Designing a nanobody against a Fido domain-containing protein

The target is a Fido domain-containing protein with this sequence: MLRIFIRMDIRKEDLLRINRGFGGGLRNDASLDFAFDKQEDKKIGPYKKLAYLLRAILVDHPFTDGNKRTAMFIVLAFSHGQDKRVDRELLLHQIVSIAKKNITDIRVISDRVKSAVK

The starting nanobody is: EVQLVESGGGLVQPGGSLTLSCAASGFTISVFIMAWYRQAPGKKRELVAGIDIDGNTEYMDSVKGRFTISRDNAKNSVYLQMNSLRAEDTAVYYCATTPSPYAISRTGRGFALWGQGTLVTVSS

Here is the predicted structure of the unmutated complex.
Amino acid sequence: MLRIFIRMDIRKEDLLRINRGFGGGLRNDASLDFAFDKQEDKKIGPYKKLAYLLRAILVDHPFTDGNKRTAMFIVLAFSHGQDKRVDRELLLHQIVSIAKKNITDIRVISDRVKSAVK
Amino acid sequence: EVQLVESGGGLVQPGGSLTLSCAASGFTISVFIMAWYRQAPGKKRELVAGIDIDGNTEYMDSVKGRFTISRDNAKNSVYLQMNSLRAEDTAVYYCATTPSPYAISRTGRGFALWGQGTLVTVSS
């Protein structure tokens, strides 16, 4: 039965299911576990929490396929949950760049994503 | 390219029928909730109908009995059959999806992917 919700939190199971929709499967979840532990840290702001997920997905490649599209989907859901618009072309450029350059600095990842969000 | 594309909107008389289609590309809809939203001029976007990954449906009260949402995973598409149309149904209709497997938002907040919309005008 469908339910009406007020707030969206993405769980690990949701991420795996989303990635299956992009044609992937889980290869290794160690980096995902660390990133999801960070989601419970009350001292970290929402963009840093998102950056931990993006680093895990884009740099550590936990999925066999669809890592970039999974990351894109997560950022869109997060941003729209805050009633923000996204420059999708710029966001894609940032996601590709983070993956290609192996950017691991959480503040840098956060700032790059923020640049594509209204 | 990952996108949702709506089609089938148009001008229709009160009491008429219209079928909206939403084609997904770049991802497989079978593991996602799919929903239709609409926005009339000067109004907030509102949920029309949703369908979860198991095929369970939900409708807003004003469209129950008149509208039917369906999905065809083989064609990677979602449909909205609209019957007994009224002037109040005039709006831009959007197809959308969200990370949640079983929960939807009344306003579409937290929905990741959205189509560009298709206009439905109900007038004599």
């Amino acid at each position: 039965m469908l339910r009406i919700f007020i707030r969206m939190d993405i769980r690990k199971e949701d991420l795996l299911r989303i990635n299956r929709g992009f044609g992937g499967g889980l290869r290794n979840d160690a980096s995902l576990d660390f990133a999801f532990d960070k989601q419970e840290d009350k001292k970290i702001g929402p963009y840093k929490k998102l950056a931990y997920l993006l680093r895990a997905i884009l740099v550590d490649h936990p999925f066999t396929d669809g890592n970039k599209r999974t990351a894109m989907f997560i950022v869109l859901a997060f941003s729209h949950g805050q009633d923000k618009r996204v420059d999708r072309e710029l966001l894609l450029h940032q996601i590709v760049s983070i993956a290609k350059k192996n950017i691991t600095d959480i503040r840098v990842i956060s700032d790059r994503v923020k640049s594509a969000v209204k | 390219e990952v996108q949702l594309v709506e089609s089938g909107g148009g001008l229709v008389q009160p009491g008429g029928s219209l079928t909206l289609s939403c084609a997904a590309s770049g991802f497989t809809i079978s593991v996602f909730i799919m929903a239709w939203y609409r926005q009339a001029p000067g109004k907030k976007r509102e949920l029309v109908a949703g369908i979860d990954i198991d095929g369970n449906t939900e409708y807003m009260d004003s469209v129950k009995g008149r509208f039917t949402i369906s999905r065809d995973n083989a064609k990677n598409s979602v449909y909205l059959q609209m019957n007994s149309l009224r002037a109040e149904d005039t709006a831009v209709y959007y197809c959308a999806t969200t990370p949640s497997p079983y929960a939807i938002s009344r306003t579409g907040r937290g929905f990741a992917l959205w189509g560009q919309g298709t206009l439905v005008t109900v007038s004599s």

All structures and binding outcomes here are computed, and none has been checked by experiment.

Design 1. What does P99L/S100Y do in the binder's CDR3 loop? Pro99 rests against target Met8, Ile10, Ile18, Phe73 and Ala77, with a backbone hydrogen bond to Arg17, which binder Ser100 only grazes.

Prediction: Predicted affinity increases, and this becomes the current lead. Leu99 loses target Phe73 and Ala77, but Tyr100 meets target Phe5, Met8 and Asp9 and hydrogen-bonds to the Asp9 backbone. The ring plausibly covers surface that serine cannot reach, although the two mutations are not tested separately.

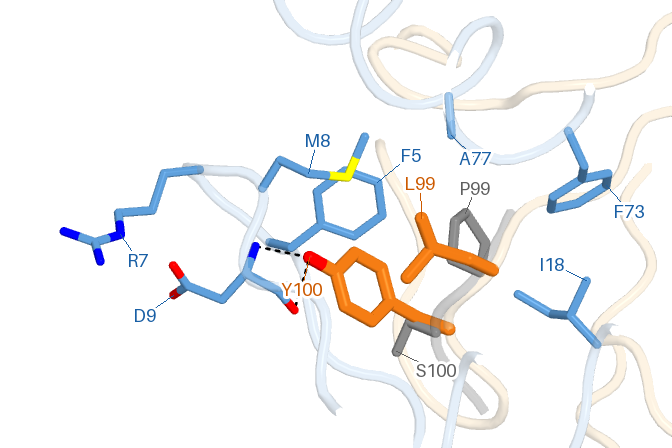
P99L/S100Y near target Phe5, Met8 and Asp9, with old side chains gray, new ones orange and target residues blue. Throughout, dashed lines are the polar contacts of just the one model drawn; a bond that most other predictions lack is treated as absent in the text.

Design 2. How does V31L/Y102F/R106N fare? In CDR1, binder Val31 touches target Arg17 and bonds to it through the backbone. In CDR3, Tyr102 pairs backbones with target Arg3, and Arg106 contacts target Ile4.

Prediction: Predicted affinity falls sharply, and the current lead stays. No reliable bound arrangement emerges, so contacts cannot show which mutation is responsible.

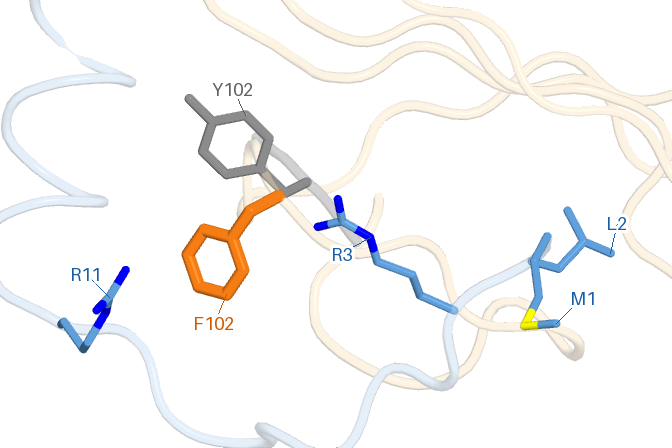
Y102F beside target Met1, Leu2 and Arg3.

Design 3. What follows from L99P/Y100P/I104V in CDR3? Leu99 contacts target Met8, Ile10 and Ile18, and Tyr100 bonds to target Asp9. Ile104 touches target Leu2 and pairs backbones with Arg3 and Phe5.

Prediction: The set is predicted to impair binding severely and is dropped. The nanobody cannot be placed with confidence. Consecutive prolines may overconstrain the loop while also removing the tyrosine ring, but that is an inference.

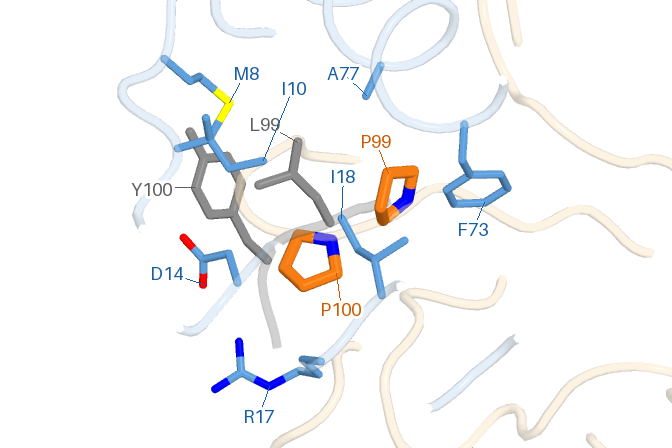
L99P/Y100P with target Met8, Ile10 and Arg17.

Design 4. What is the effect of G26M/F27I in CDR1? The backbone of binder Gly26 hydrogen-bonds to target Arg69, and Phe27 lies against target Phe22.

Prediction: Predicted affinity decreases, so neither mutation is kept. Met26 retains the bond and Ile27 still reaches target Phe22. Isoleucine may match that ring less well than another aromatic does, though the contacts offer no clear explanation.

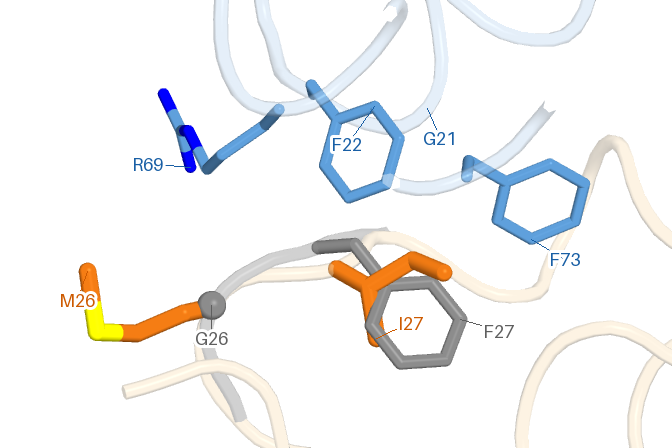
G26M/F27I near target Phe22 and Arg69.

Design 5. Where does T28A/V31E/Y100F take the binder? In CDR1, Thr28 pairs backbones with target Gly21 and Val31 sits against target Arg17. In CDR3, Tyr100 covers target Phe5, Met8 and Asp9.

Prediction: These mutations are predicted to diminish binding, and the current lead stands. Ala28 keeps its backbone bond and Glu31 gains a salt bridge to target Arg20. Phe100, however, trades the tyrosine's contacts for target Arg7 and loses the Asp9 hydrogen bond, which may outweigh the new charge pair.

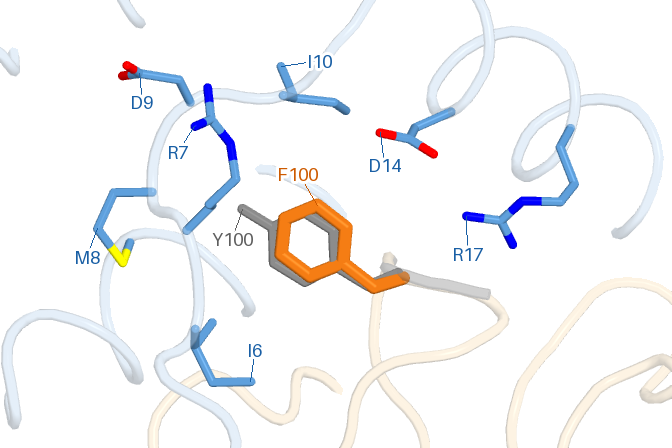
Y100F with target Arg7, Met8 and Asp9.

Design 6. And Y100F/L113I, both in CDR3? Binder Tyr100 hydrogen-bonds to the backbone of target Asp9, while Leu113 leans on target Phe73.

Prediction: Predicted affinity falls steeply, and the pair is discarded. Ile113 still touches target Phe73, and Phe100 meets target Met8 and Ile10 without bonding to Asp9. Both designs with Phe100 lose that bond, which suggests the tyrosine hydroxyl matters, though neither isolates it.

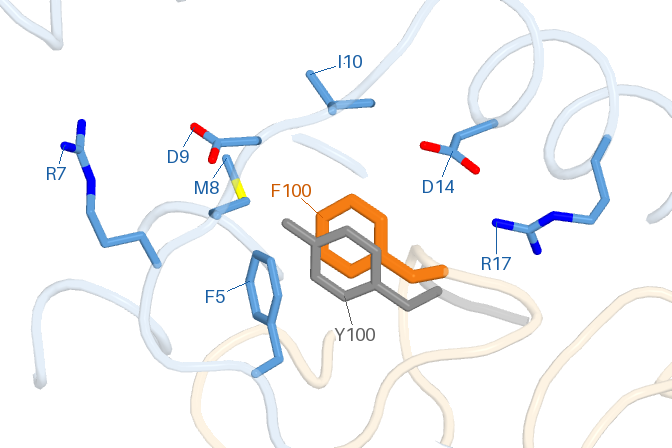
Y100F beside target Met8, Asp9 and Ile10.

Design 7. What happens with G26L/F111I? Gly26 in CDR1 makes a backbone bond to target Arg69. Phe111 in CDR3 makes one to target His80 and also touches target Phe5.

Prediction: Predicted affinity rises, and both mutations enter the current lead. Leu26 and Ile111 preserve the backbone bonds, while Ile111 gives up target Phe5. Elsewhere, binder Leu99 gains target Ala77 and loses Ile18. These shifts do not readily account for the improvement.

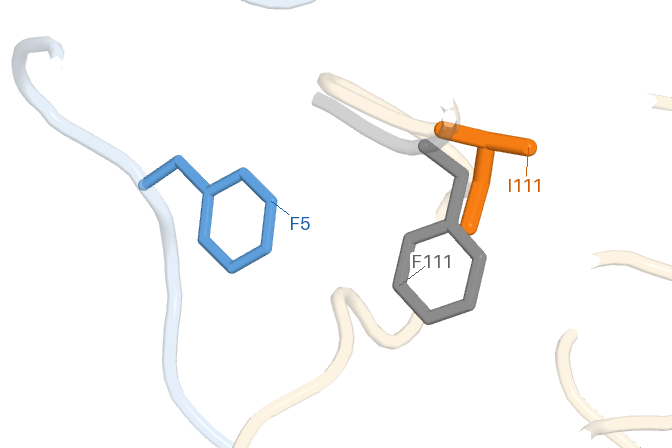
F111I next to target Phe5.

Design 8. How does CDR3 respond to L99P/G110Y? Leu99 now contacts target Ile10 and Ala77, and Gly110 shares a backbone hydrogen bond with target His80.

Prediction: The pair is predicted to impair binding and is not adopted. Pro99 adds target Phe73, and Tyr110 reaches target Ile6, Arg7, Met8 and Gly81, bonding to the Ile6 backbone. Binder Arg109 loses its salt bridge to target Asp83. The loop may accommodate the new ring at a cost; added contacts alone do not guarantee a gain.

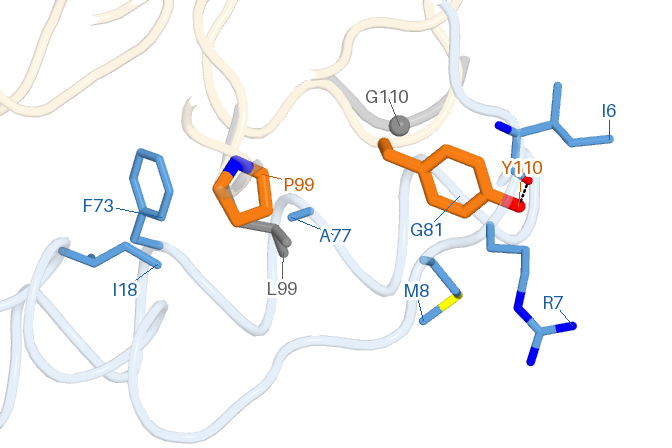
L99P/G110Y among target Ile6, Met8, Phe73 and Gly81.

Design 9. What about T98S/L99P/G110Y? In the current lead's CDR3, Thr98 only brushes target Phe5, Phe73 and Ala77, Leu99 contacts target Ile10 and Ala77, and Gly110 bonds to target His80.

Prediction: This combination is predicted to boost binding and becomes the current lead. Pro99 again reaches target Phe73. Tyr110 now lies against target Phe5, Arg7, Met8 and Gly81 and bonds to the Met8 backbone. The Asp83 salt bridge is lost here too, so its loss alone cannot explain design 8. Only T98S separates the two designs. Since Ser98 hardly contacts the target, its smaller size probably helps indirectly by letting the loop settle.

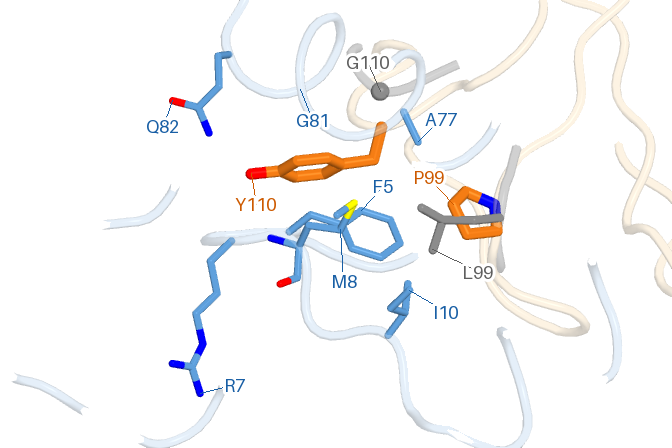
L99P/G110Y with target Phe5, Met8, Ile10 and Ala77.

Design 10. What comes of E58L/P99M/I104M? Glu58 in CDR2 touches target Met1 and Leu2. In CDR3, Pro99 sits against target Ile10, Phe73 and Ala77, and Ile104 pairs backbones with target Met1 and Arg3.

Prediction: Predicted affinity decreases greatly, leaving the current lead in place. Leu58 contacts target Leu2 and Ile4, Met99 loses target Phe73, and Met104 loses its backbone pairing. A loosened hold on the target's N-terminal segment is a likely contributor.

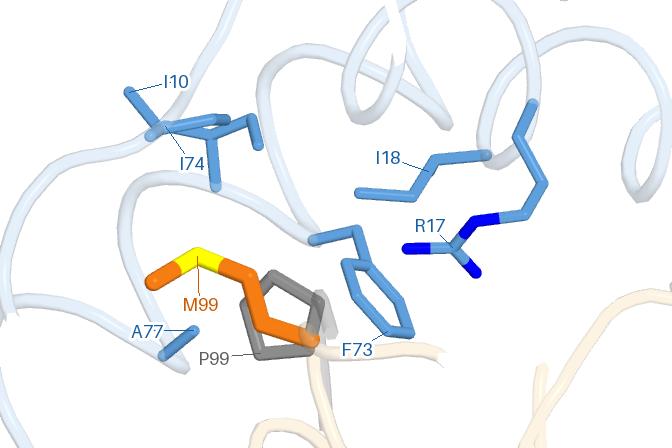
P99M near target Ile10, Phe73 and Ala77.

Design 11. How does F32L/N56S/Y100G compare? Phe32 in CDR1 nestles against target Ile18, Gly21 and Phe73, and Asn56 in CDR2 skims target Met1. Tyr100 in CDR3 contacts target Phe5 and Ile10 and bonds to Asp9.

Prediction: The mutations are predicted to diminish binding strongly and are set aside. There is no dependable model of this complex. Removing two aromatic rings at once plausibly strips away too much hydrophobic contact.

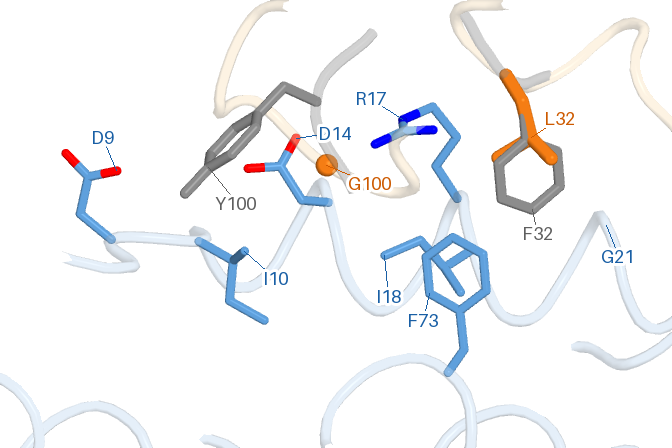
F32L/Y100G laid onto the earlier design's pose, near target Asp9, Ile18 and Phe73.

Design 12. What does L26Y/Y100Q/P101G change? Leu26 in CDR1 bonds through its backbone to target Arg69. In CDR3, Tyr100 engages target Phe5, Asp9 and Ile10, and Pro101 rests on target Arg17.

Prediction: Predicted affinity falls a long way, and the current lead is retained. The binder shifts and loses contacts with target Met1 and Leu2. Tyr26 keeps its bond, while Gly101 scarcely reaches the target. Gln100 still bonds to target Asp9 but lacks the ring's contacts, hinting that the hydrogen bond is insufficient by itself. Glycine may also slacken the loop.

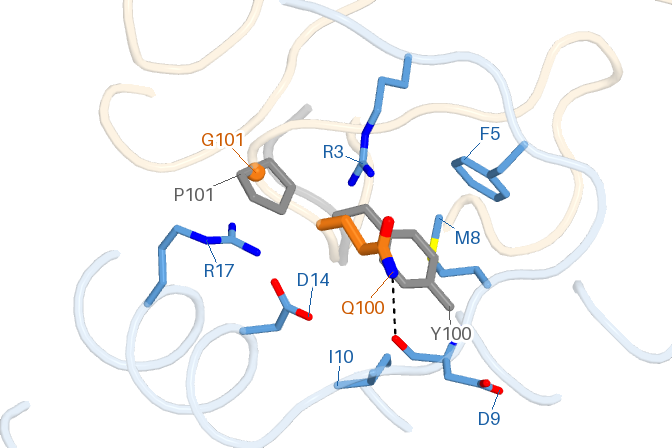
Y100Q/P101G with target Phe5, Asp9, Ile10 and Arg17.

Design 13. What results from I104V/S105L in CDR3? Binder Ile104 pairs backbones with target Met1 and Arg3, and Ser105 touches target Phe5.

Prediction: The pair is predicted to impair binding heavily and is rejected. The binder moves, and neither new residue keeps a stable target contact. Although binder Thr28 and Phe32 gain contacts, those with target Met1 and Leu2 are lost. Backbone pairing probably depends on side chains that let the two strands lie together.

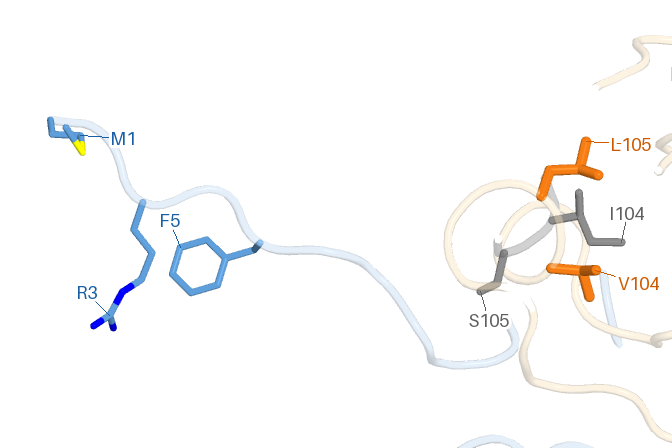
I104V/S105L beside target Met1, Arg3 and Phe5.

Design 14. How does S98L/I104V turn out? In CDR3, Ser98 makes only glancing contact with target Phe73, and Ile104 holds the backbone of target Met1 and Arg3.

Prediction: Predicted affinity decreases sharply, with no trustworthy placement of the binder, and the current lead is unchanged. Leucine may crowd a position where serine does better than threonine. However, each design so far containing I104V has fared much worse, so either mutation could be responsible.

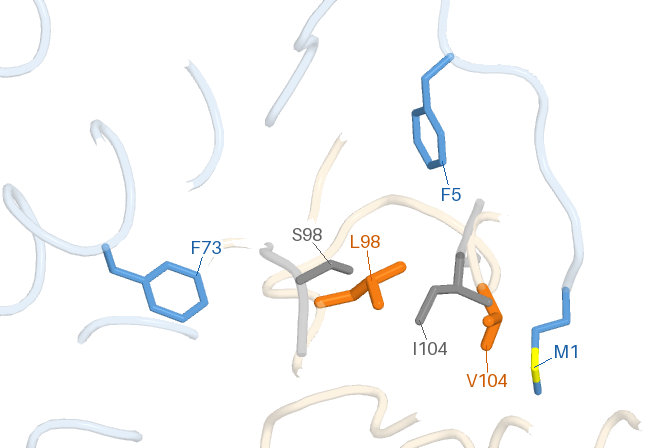
S98L/I104V laid onto the earlier design's pose, with target Met1, Phe5 and Phe73.

Design 15. What does I29L/M34V/I111F bring? Ile29 and Met34 in CDR1 have no lasting target contact, and Ile111 in CDR3 makes a backbone bond to target His80.

Prediction: The set is predicted to improve binding and becomes the current lead. Leu29 and Val34 stay off the target, and the restored Phe111 keeps the bond. New contacts join binder Thr28, Phe32 and Ala112 to target Gly21, Phe22 and Leu76, respectively. Repacking within the nanobody may adjust its loops, but no single mutation can be credited.

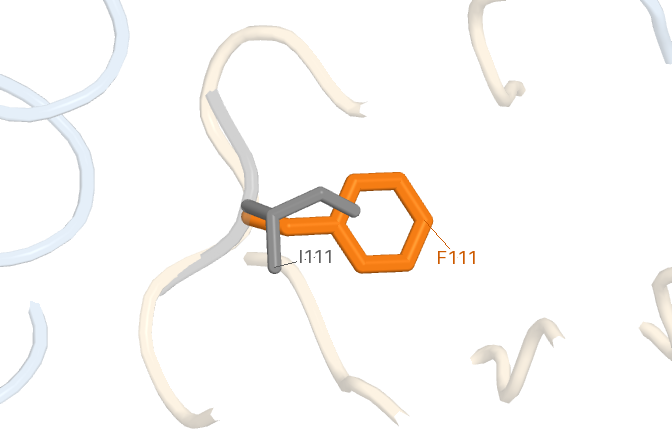
I111F, with no target residue close enough to be drawn.

Design 16. What is the outcome of G50H/Y100P? Gly50 in CDR2 lies just within reach of target Met1. Tyr100 in CDR3 contacts target Phe5, Asp9 and Ile10 and hydrogen-bonds to Asp9.

Prediction: Predicted affinity falls drastically, and neither mutation is kept. The bound arrangement is too uncertain to read. Proline cannot supply tyrosine's aromatic ring or hydroxyl, and histidine may crowd the target's N-terminus.

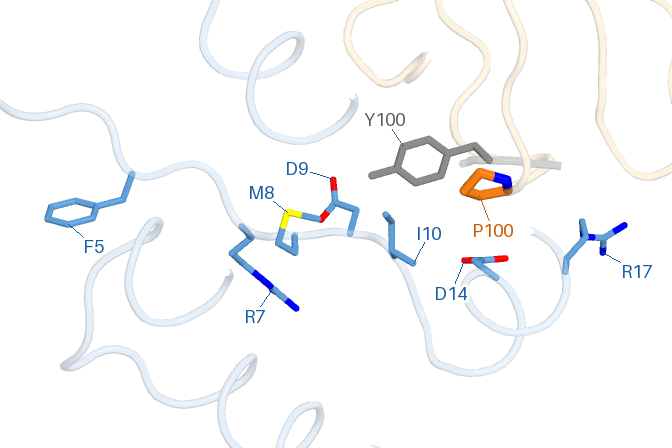
Y100P near target Phe5, Asp9 and Ile10.

The best design overall is design 15, which carries G26L/I29L/M34V/T98S/S100Y/G110Y and has a predicted affinity far above that of the start. Its interface is modelled with confidence, and its sequence is: EVQLVESGGGLVQPGGSLTLSCAASLFTLSVFIVAWYRQAPGKKRELVAGIDIDGNTEYMDSVKGRFTISRDNAKNSVYLQMNSLRAEDTAVYYCATSPYPYAISRTGRYFALWGQGTLVTVSS

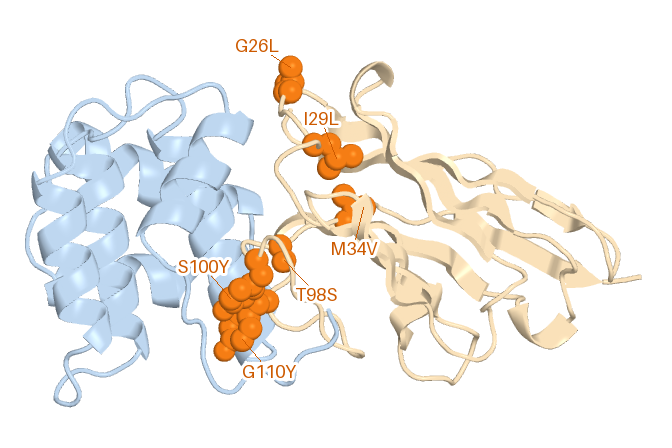
The final complex, with the target pale blue, the binder pale orange and side chains that differ from the start as orange spheres.

Against this target, the predictions favor tyrosine at binder positions 100 and 110. Each combines ring contacts around target Phe5 with a hydrogen bond to the target backbone, at Asp9 and Met8 respectively. Tyr110 with Pro99 is favored when position 98 is a small serine. They also favor hydrophobic cover for the target's helices: binder Phe27 and Phe32 against target Phe22, and binder Phe32, Pro99, Ala112 and Leu113 around target Phe73. Binder Ile104 and Ser105 are best left to hold the target's N-terminal segment. Positions 26 and 111 bond through their backbones and accept more than one side chain, and position 99 accepts proline or leucine depending on its neighbors.

The predictions disfavor designs that replace Tyr100, alter Ile104, put bulk at 98 or 105, or remove the CDR1 aromatic rings. Those mutations all come in combinations, so each warning is tentative, with the repeated losses at positions 100 and 104 carrying the most weight.